# Shaping a nanobody against a CinA C-terminal domain

A tryptophan, the only one in the target sequence, sits on a strand at the binding site of this bacterial CinA C-terminal domain-containing protein. The site also takes in a second strand, glycine- and proline-rich loops, and charged helix residues.

Target sequence: MVKSGTLDVPPELLDRYGAVSEEVVSAMAEGVQRQFAVAAALAITGIAGPGGGTPEKPVGTVWLAARFGAETRALKRMFPGDRGEIRARSAQAALDLLRRLLANVP

Starting nanobody (VHH): EVQLVESGGGLVQAGGSLRLSCAASGSISSISAMGWYRQAPGKQRVVVASINSKGNTDYSNSVKGRFTISRDNAKNTVYLQMNSLKPEDTAVYYCWLLDSNTKLYWGQGTQVTVSS

All structures and binding effects here are computed, and none has been measured. Numbering is sequential along each chain and follows no antibody scheme. Each trial swaps nanobody residues in the baseline, the best design so far.

## Trial 1

Q: What does L98R/L104P do in CDR3?

A: The variant is predicted to bind far more weakly, and the baseline stands. Originally, Leu98 rests against target Lys76, and Leu104 against target Pro58 and Met78. The variant has no reliable pose. Arginine may repel the lysine and proline may distort the loop, but their effects cannot be separated.

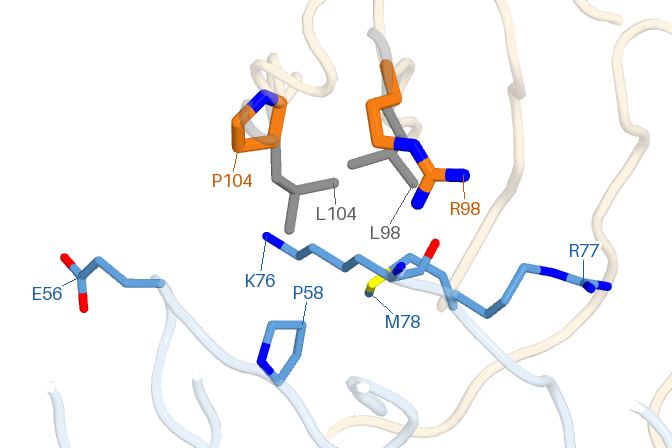
L98R/L104P, overlaid on the earlier pose, near target Pro58, Lys76 and Met78, with old side chains gray, new ones orange and target residues blue. Here and below, any dashes link polar atoms that lie close in one sampled model; the description keeps to bonds found in a majority of the models.

## Trial 2

Q: How does T102Y fare in CDR3?

A: Predicted affinity increases, and Tyr102 joins the baseline. Like threonine, tyrosine contacts target Trp63 and Lys76 and hydrogen-bonds to Lys76 through its backbone. It also reaches target Leu75. Its ring plausibly fits this largely nonpolar surface better than the small threonine does.

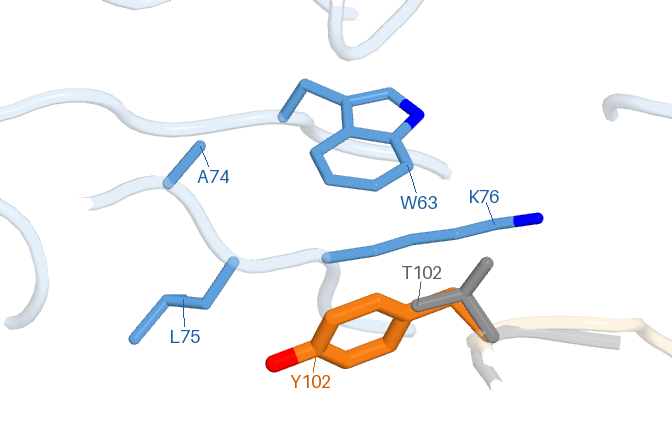
T102Y beside target Trp63, Ala74, Leu75 and Lys76.

## Trial 3

Q: What follows from S50L/D58E in CDR2?

A: The design is predicted to bind more tightly, so both swaps carry forward. Asp58 lies against target Pro80 and forms a salt bridge with target Arg89. The longer Glu58 keeps these and also pairs with target Arg77. Ser50 grazes target Met78 and Pro80, and Leu50 is similarly peripheral, brushing Arg77 too. The added salt bridge is a plausible cause, though neither swap is tested alone.

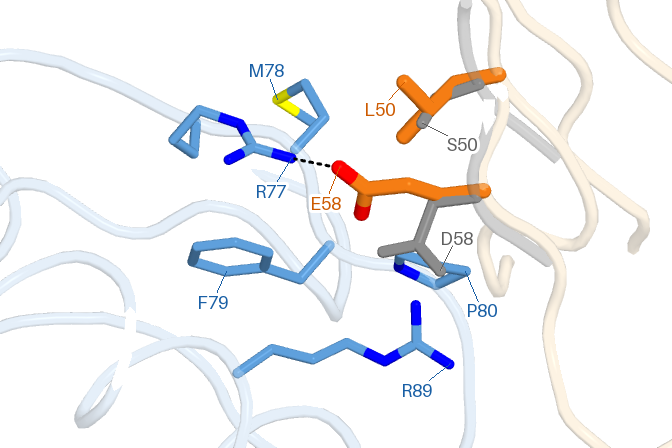
S50L/D58E with target Arg77, Met78, Pro80 and Arg89.

## Trial 4

Q: What is the effect of L104F in CDR3?

A: The predicted effect is strongly negative, and Leu104 stays. Phenylalanine touches the same target residues as leucine, Pro58 and Met78, so the contacts do not explain the loss. A flat, rigid ring may suit this spot less well than a branched chain.

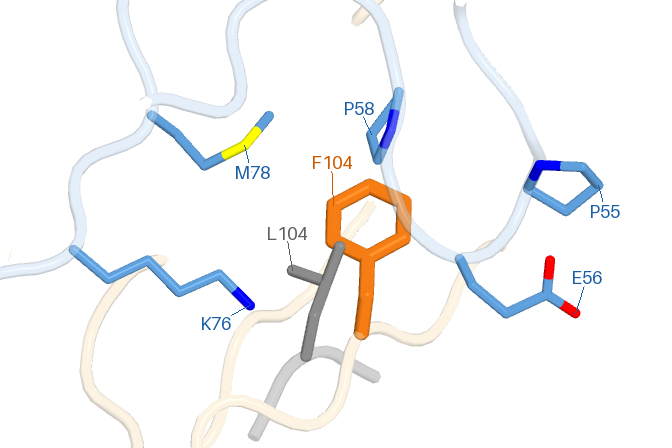
L104F next to target Pro58 and Met78.

## Trial 5

Q: How does the design respond to E58A in CDR2?

A: Predicted affinity decreases sharply, so Glu58 is retained. Alanine has neither the charge to pair with target Arg77 and Arg89 nor glutamate's reach along Pro80, and no dependable pose emerges. This single swap suggests that the acidic side chain anchors the interface.

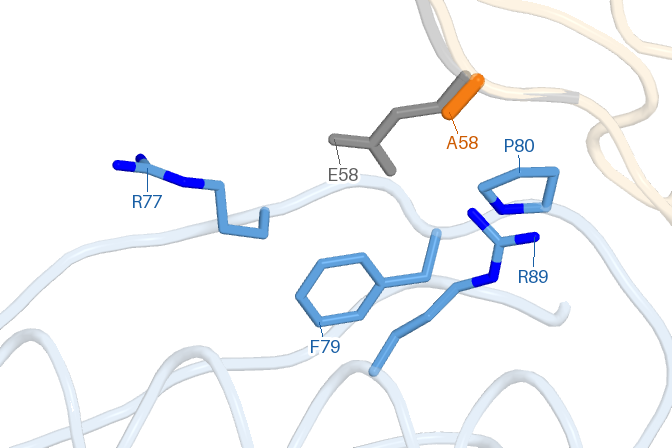
E58A with target Arg77, Pro80 and Arg89.

## Trial 6

Q: What happens with L98R/Y102D in CDR3?

A: This pair is predicted to bind much more weakly and is dropped. Arg98 replaces leucine's packing on target Lys76 with a nearby like charge. Asp102 forms a salt bridge to that lysine but gives up tyrosine's backbone hydrogen bond and its contacts with target Trp63 and Leu75.

Elsewhere, nanobody Gln44 loses target Gly53 and Val59, while nanobody Leu50 and Trp106 gain packing on target Pro80 and Pro58, respectively. The new salt bridge apparently cannot offset the losses.

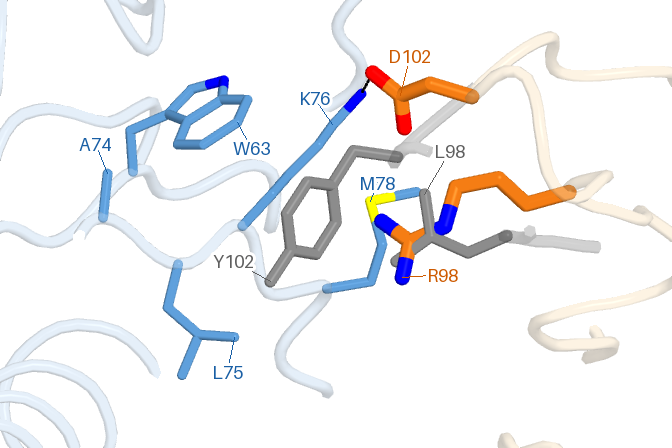
L98R/Y102D around target Trp63, Leu75 and Lys76.

## Trial 7

Q: What comes of Y59R/L104F, in CDR2 and CDR3?

A: Predicted affinity decreases steeply, and neither swap is kept. Arg59 preserves tyrosine's backbone hydrogen bond to target Arg89. Phe104 again contacts target Pro58 and Met78, while nanobody Trp106 loses target Glu56. L104F alone causes a large predicted loss, so it could account for this one.

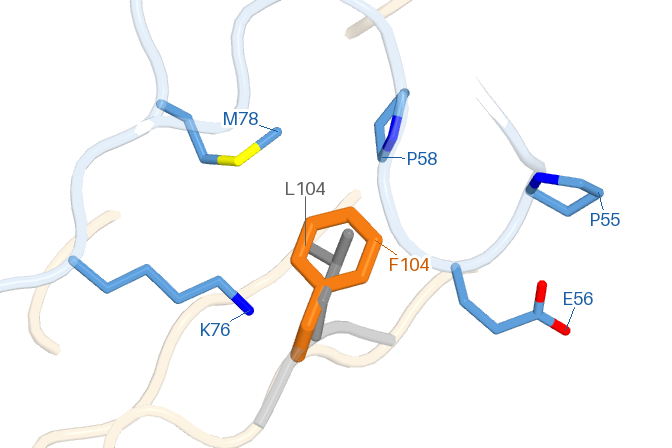
L104F near target Glu56, Pro58 and Met78.

## Trial 8

Q: What does L50F change in CDR2?

A: The variant is predicted to bind more weakly, and Leu50 remains. Where leucine only skims target Arg77, Met78 and Pro80, phenylalanine settles against Pro80. However, nanobody Glu58 loses its salt bridge to Arg77. The ring may gain packing at the expense of a more valuable neighboring interaction.

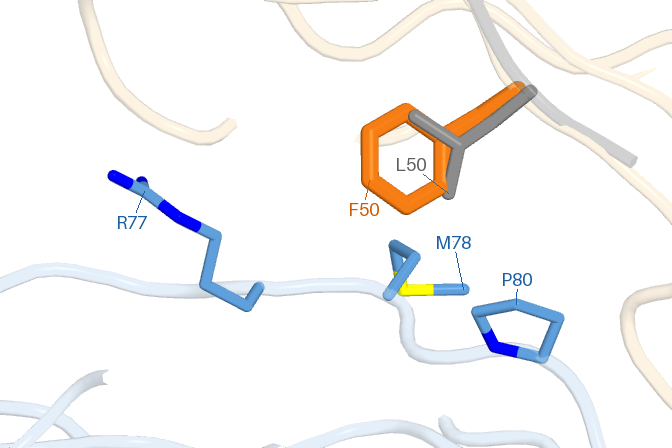
L50F beside target Arg77, Met78 and Pro80.

## Trial 9

Q: How does Y59R/Y102P, in CDR2 and CDR3, compare with the baseline?

A: Predicted affinity is about the same, and the baseline stands. Arg59 keeps the backbone hydrogen bond to target Arg89. Pro102 still lies against target Trp63 and Lys76 but loses Leu75 and, having no backbone NH, also lacks the hydrogen bond to Lys76. Those contacts seem dispensable here, perhaps because proline's rigid, nonpolar ring compensates, although Arg59 could contribute.

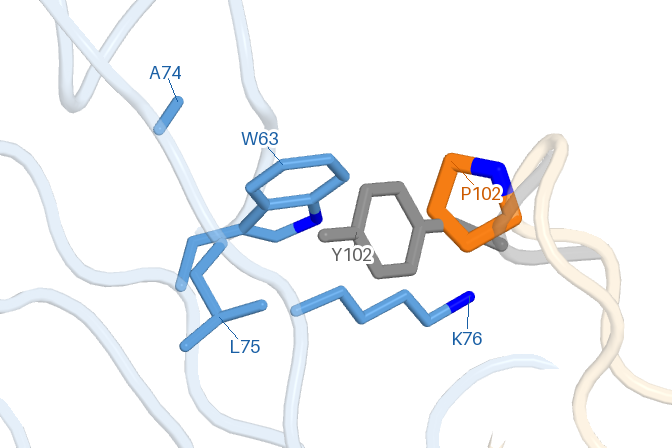
Y102P with target Trp63, Leu75 and Lys76.

## Trial 10

Q: Where does L50H/L104P, in CDR2 and CDR3, lead?

A: The predicted effect is heavily negative, so the pair is discarded. Histidine replaces a leucine at the fringe of the interface, and proline replaces the leucine lying on target Pro58 and Met78. As with the earlier Pro104 variant, no trustworthy pose is found. That casts suspicion on proline without clearing His50.

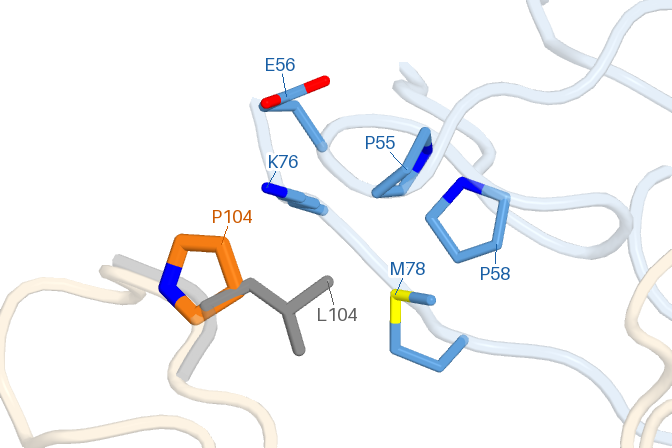
L104P, overlaid on the earlier pose, near target Pro58 and Met78.

## Trial 11

Q: What is the result of Y59I/Y102W, in CDR2 and CDR3?

A: Predicted affinity decreases, and both tyrosines stay. Ile59 maintains the backbone hydrogen bond to target Arg89. Trp102 matches tyrosine's packing on target Trp63, Leu75 and Lys76, along with its backbone hydrogen bond. The contacts leave the decline unexplained, and either swap could be responsible.

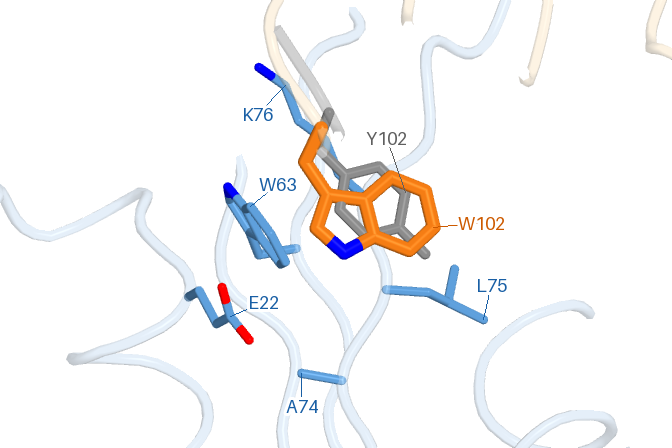
Y102W among target Trp63, Leu75 and Lys76.

## Trial 12

Q: How does L50E/Y102F behave, in CDR2 and CDR3?

A: It is predicted to bind far more weakly and is not adopted. Glu50, unlike the peripheral leucine, forms a salt bridge with target Arg89, but it also approaches the like charge of target Glu85. Phe102 leaves the Trp63 patch for target Phe79, Gln92, Ala93 and Asp96, and its backbone now bonds to target Arg77.

Nanobody Gln44, Glu58 and Trp106 lose their contacts with target Gly53, Arg77 and Glu56, respectively. The binding arrangement appears to shift, so this says little about phenylalanine at the original spot.

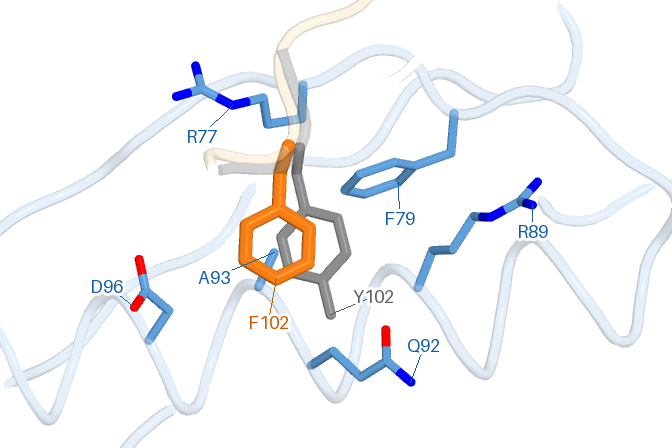
Y102F, with the old binder overlaid on the new pose, near target Phe79, Gln92, Ala93 and Asp96.

## Trial 13

Q: What does Y59D do in CDR2?

A: The predicted effect is essentially neutral, and Tyr59 remains. Aspartate keeps the hydrogen bond to target Arg89, and nanobody Leu50 gains packing on target Pro80. Because position 59 bonds through its backbone, even a very different side chain can probably serve.

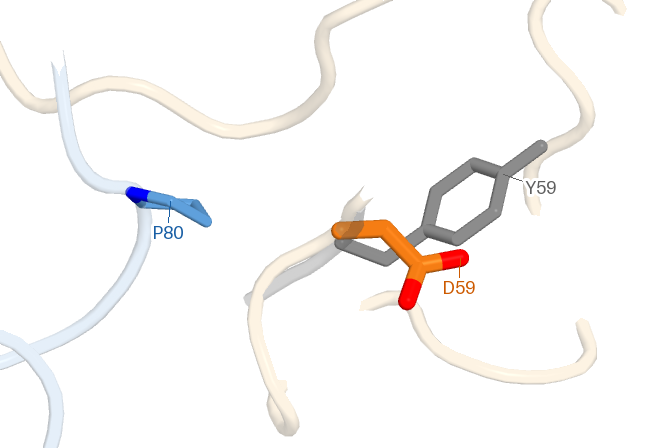
Y59D with target Pro80.

## Trial 14

Q: What follows from Y102H/L104Y in CDR3?

A: Predicted affinity decreases greatly, leaving the baseline in place. His102 retains target Trp63, Lys76 and the backbone hydrogen bond, but not Leu75. Tyr104 keeps target Pro58 and Met78, reaches Lys76 and hydrogen-bonds to Thr61.

Nanobody Gln44 trades target Gly51 and Gly53 for Pro50, while nanobody Val46 and Leu50 pick up target Gly81 and Met78, respectively. The new contacts bring no net benefit. The loss echoes L104F and may reflect a poor fit for rings at 104, though His102 could share the blame.

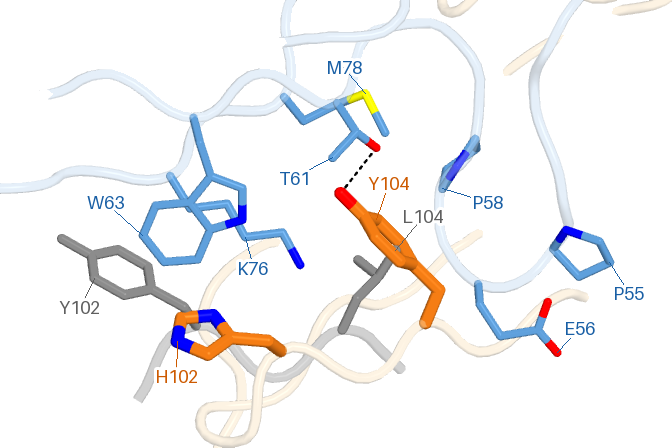
Y102H/L104Y with target Pro58, Thr61, Trp63, Lys76 and Met78.

## Trial 15

Q: How does L98V fare in CDR3?

A: The design is predicted to bind much more weakly, so Leu98 stays. With valine replacing the leucine that rests on target Lys76, the complex cannot be modelled with confidence. Valine is also nonpolar but is shorter and branches nearer the backbone, suggesting that reach and shape matter here.

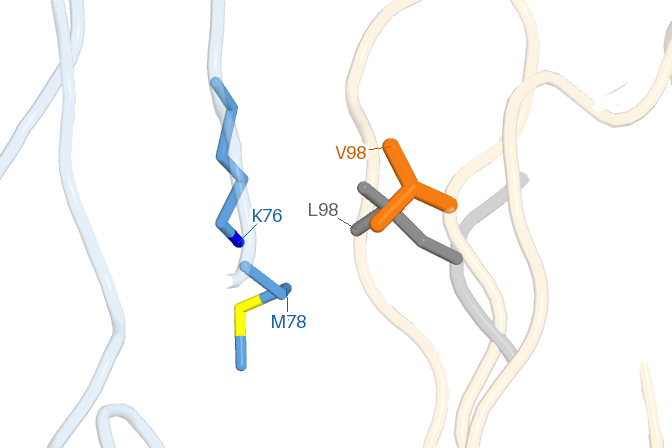
L98V near target Lys76 and Met78.

## Trial 16

Q: What happens with L50K/Y102D, in CDR2 and CDR3?

A: The predicted effect is strongly negative, and neither swap carries forward. No reliable pose is available to inspect. Lysine could bring positive charge near target Arg77, which Leu50 brushes, and aspartate removes the ring that lies on target Trp63 and Leu75. Either could be the cause.

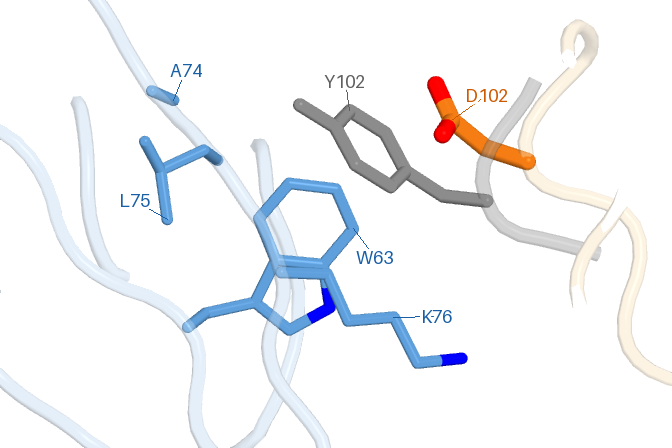
Y102D, overlaid on the earlier pose, beside target Trp63, Leu75 and Lys76.

## Trial 17

Q: What is the effect of Y59F in CDR2?

A: Predicted affinity is practically unchanged, and the baseline keeps Tyr59. Removing the hydroxyl leaves the backbone hydrogen bond to target Arg89 intact, again suggesting that this side chain matters little.

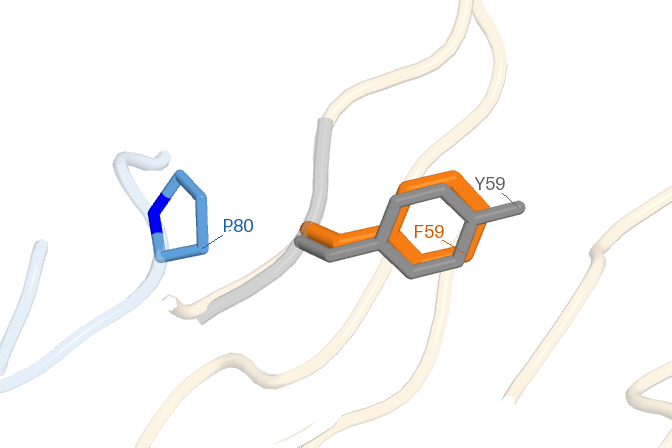
Y59F with target Pro80.

## The resulting design

The best design carries S50L/D58E/T102Y. It is predicted to bind far more tightly than the starting nanobody, with moderate confidence in the modelled interface.

Final sequence: EVQLVESGGGLVQAGGSLRLSCAASGSISSISAMGWYRQAPGKQRVVVALINSKGNTEYSNSVKGRFTISRDNAKNTVYLQMNSLKPEDTAVYYCWLLDSNYKLYWGQGTQVTVSS

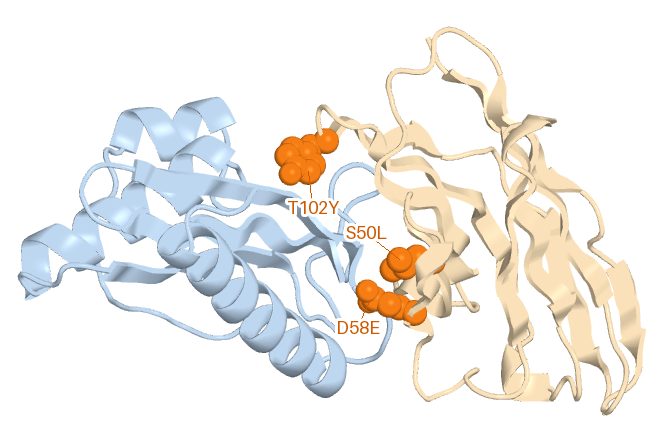
The whole final complex, with the target pale blue, the nanobody pale orange and side chains that differ from the start as orange spheres.

## What this target wants from a binder

The predictions favor an acidic side chain at nanobody position 58, with glutamate long enough to reach both target Arg77 and Arg89. In CDR3, they favor leucine at 98 against target Lys76 and leucine at 104 against target Pro58 and Met78. At 102, tyrosine on the Trp63 patch improves on threonine, and proline is tolerated alongside Arg59. Leucine suits the peripheral position 50, while position 59 bonds through its backbone and accepts varied side chains.

Other modelled contacts are never tested by a swap. Nanobody Tyr37 and Trp96 meet target Met78, Gln44 and Val46 meet the loop around target Gly53 and Val59, and Trp106 meets target Pro55 and Glu56. Nanobody Val47 and Ser60 lie on target Pro80, and Asn61 hydrogen-bonds to target Glu85.

The predictions argue against alanine at 58, valine at 98, and phenylalanine at 50 or 104. With less certainty, because these appear only in paired swaps, they also disfavor charge at 50, arginine at 98, aspartate at 102, and proline or tyrosine at 104.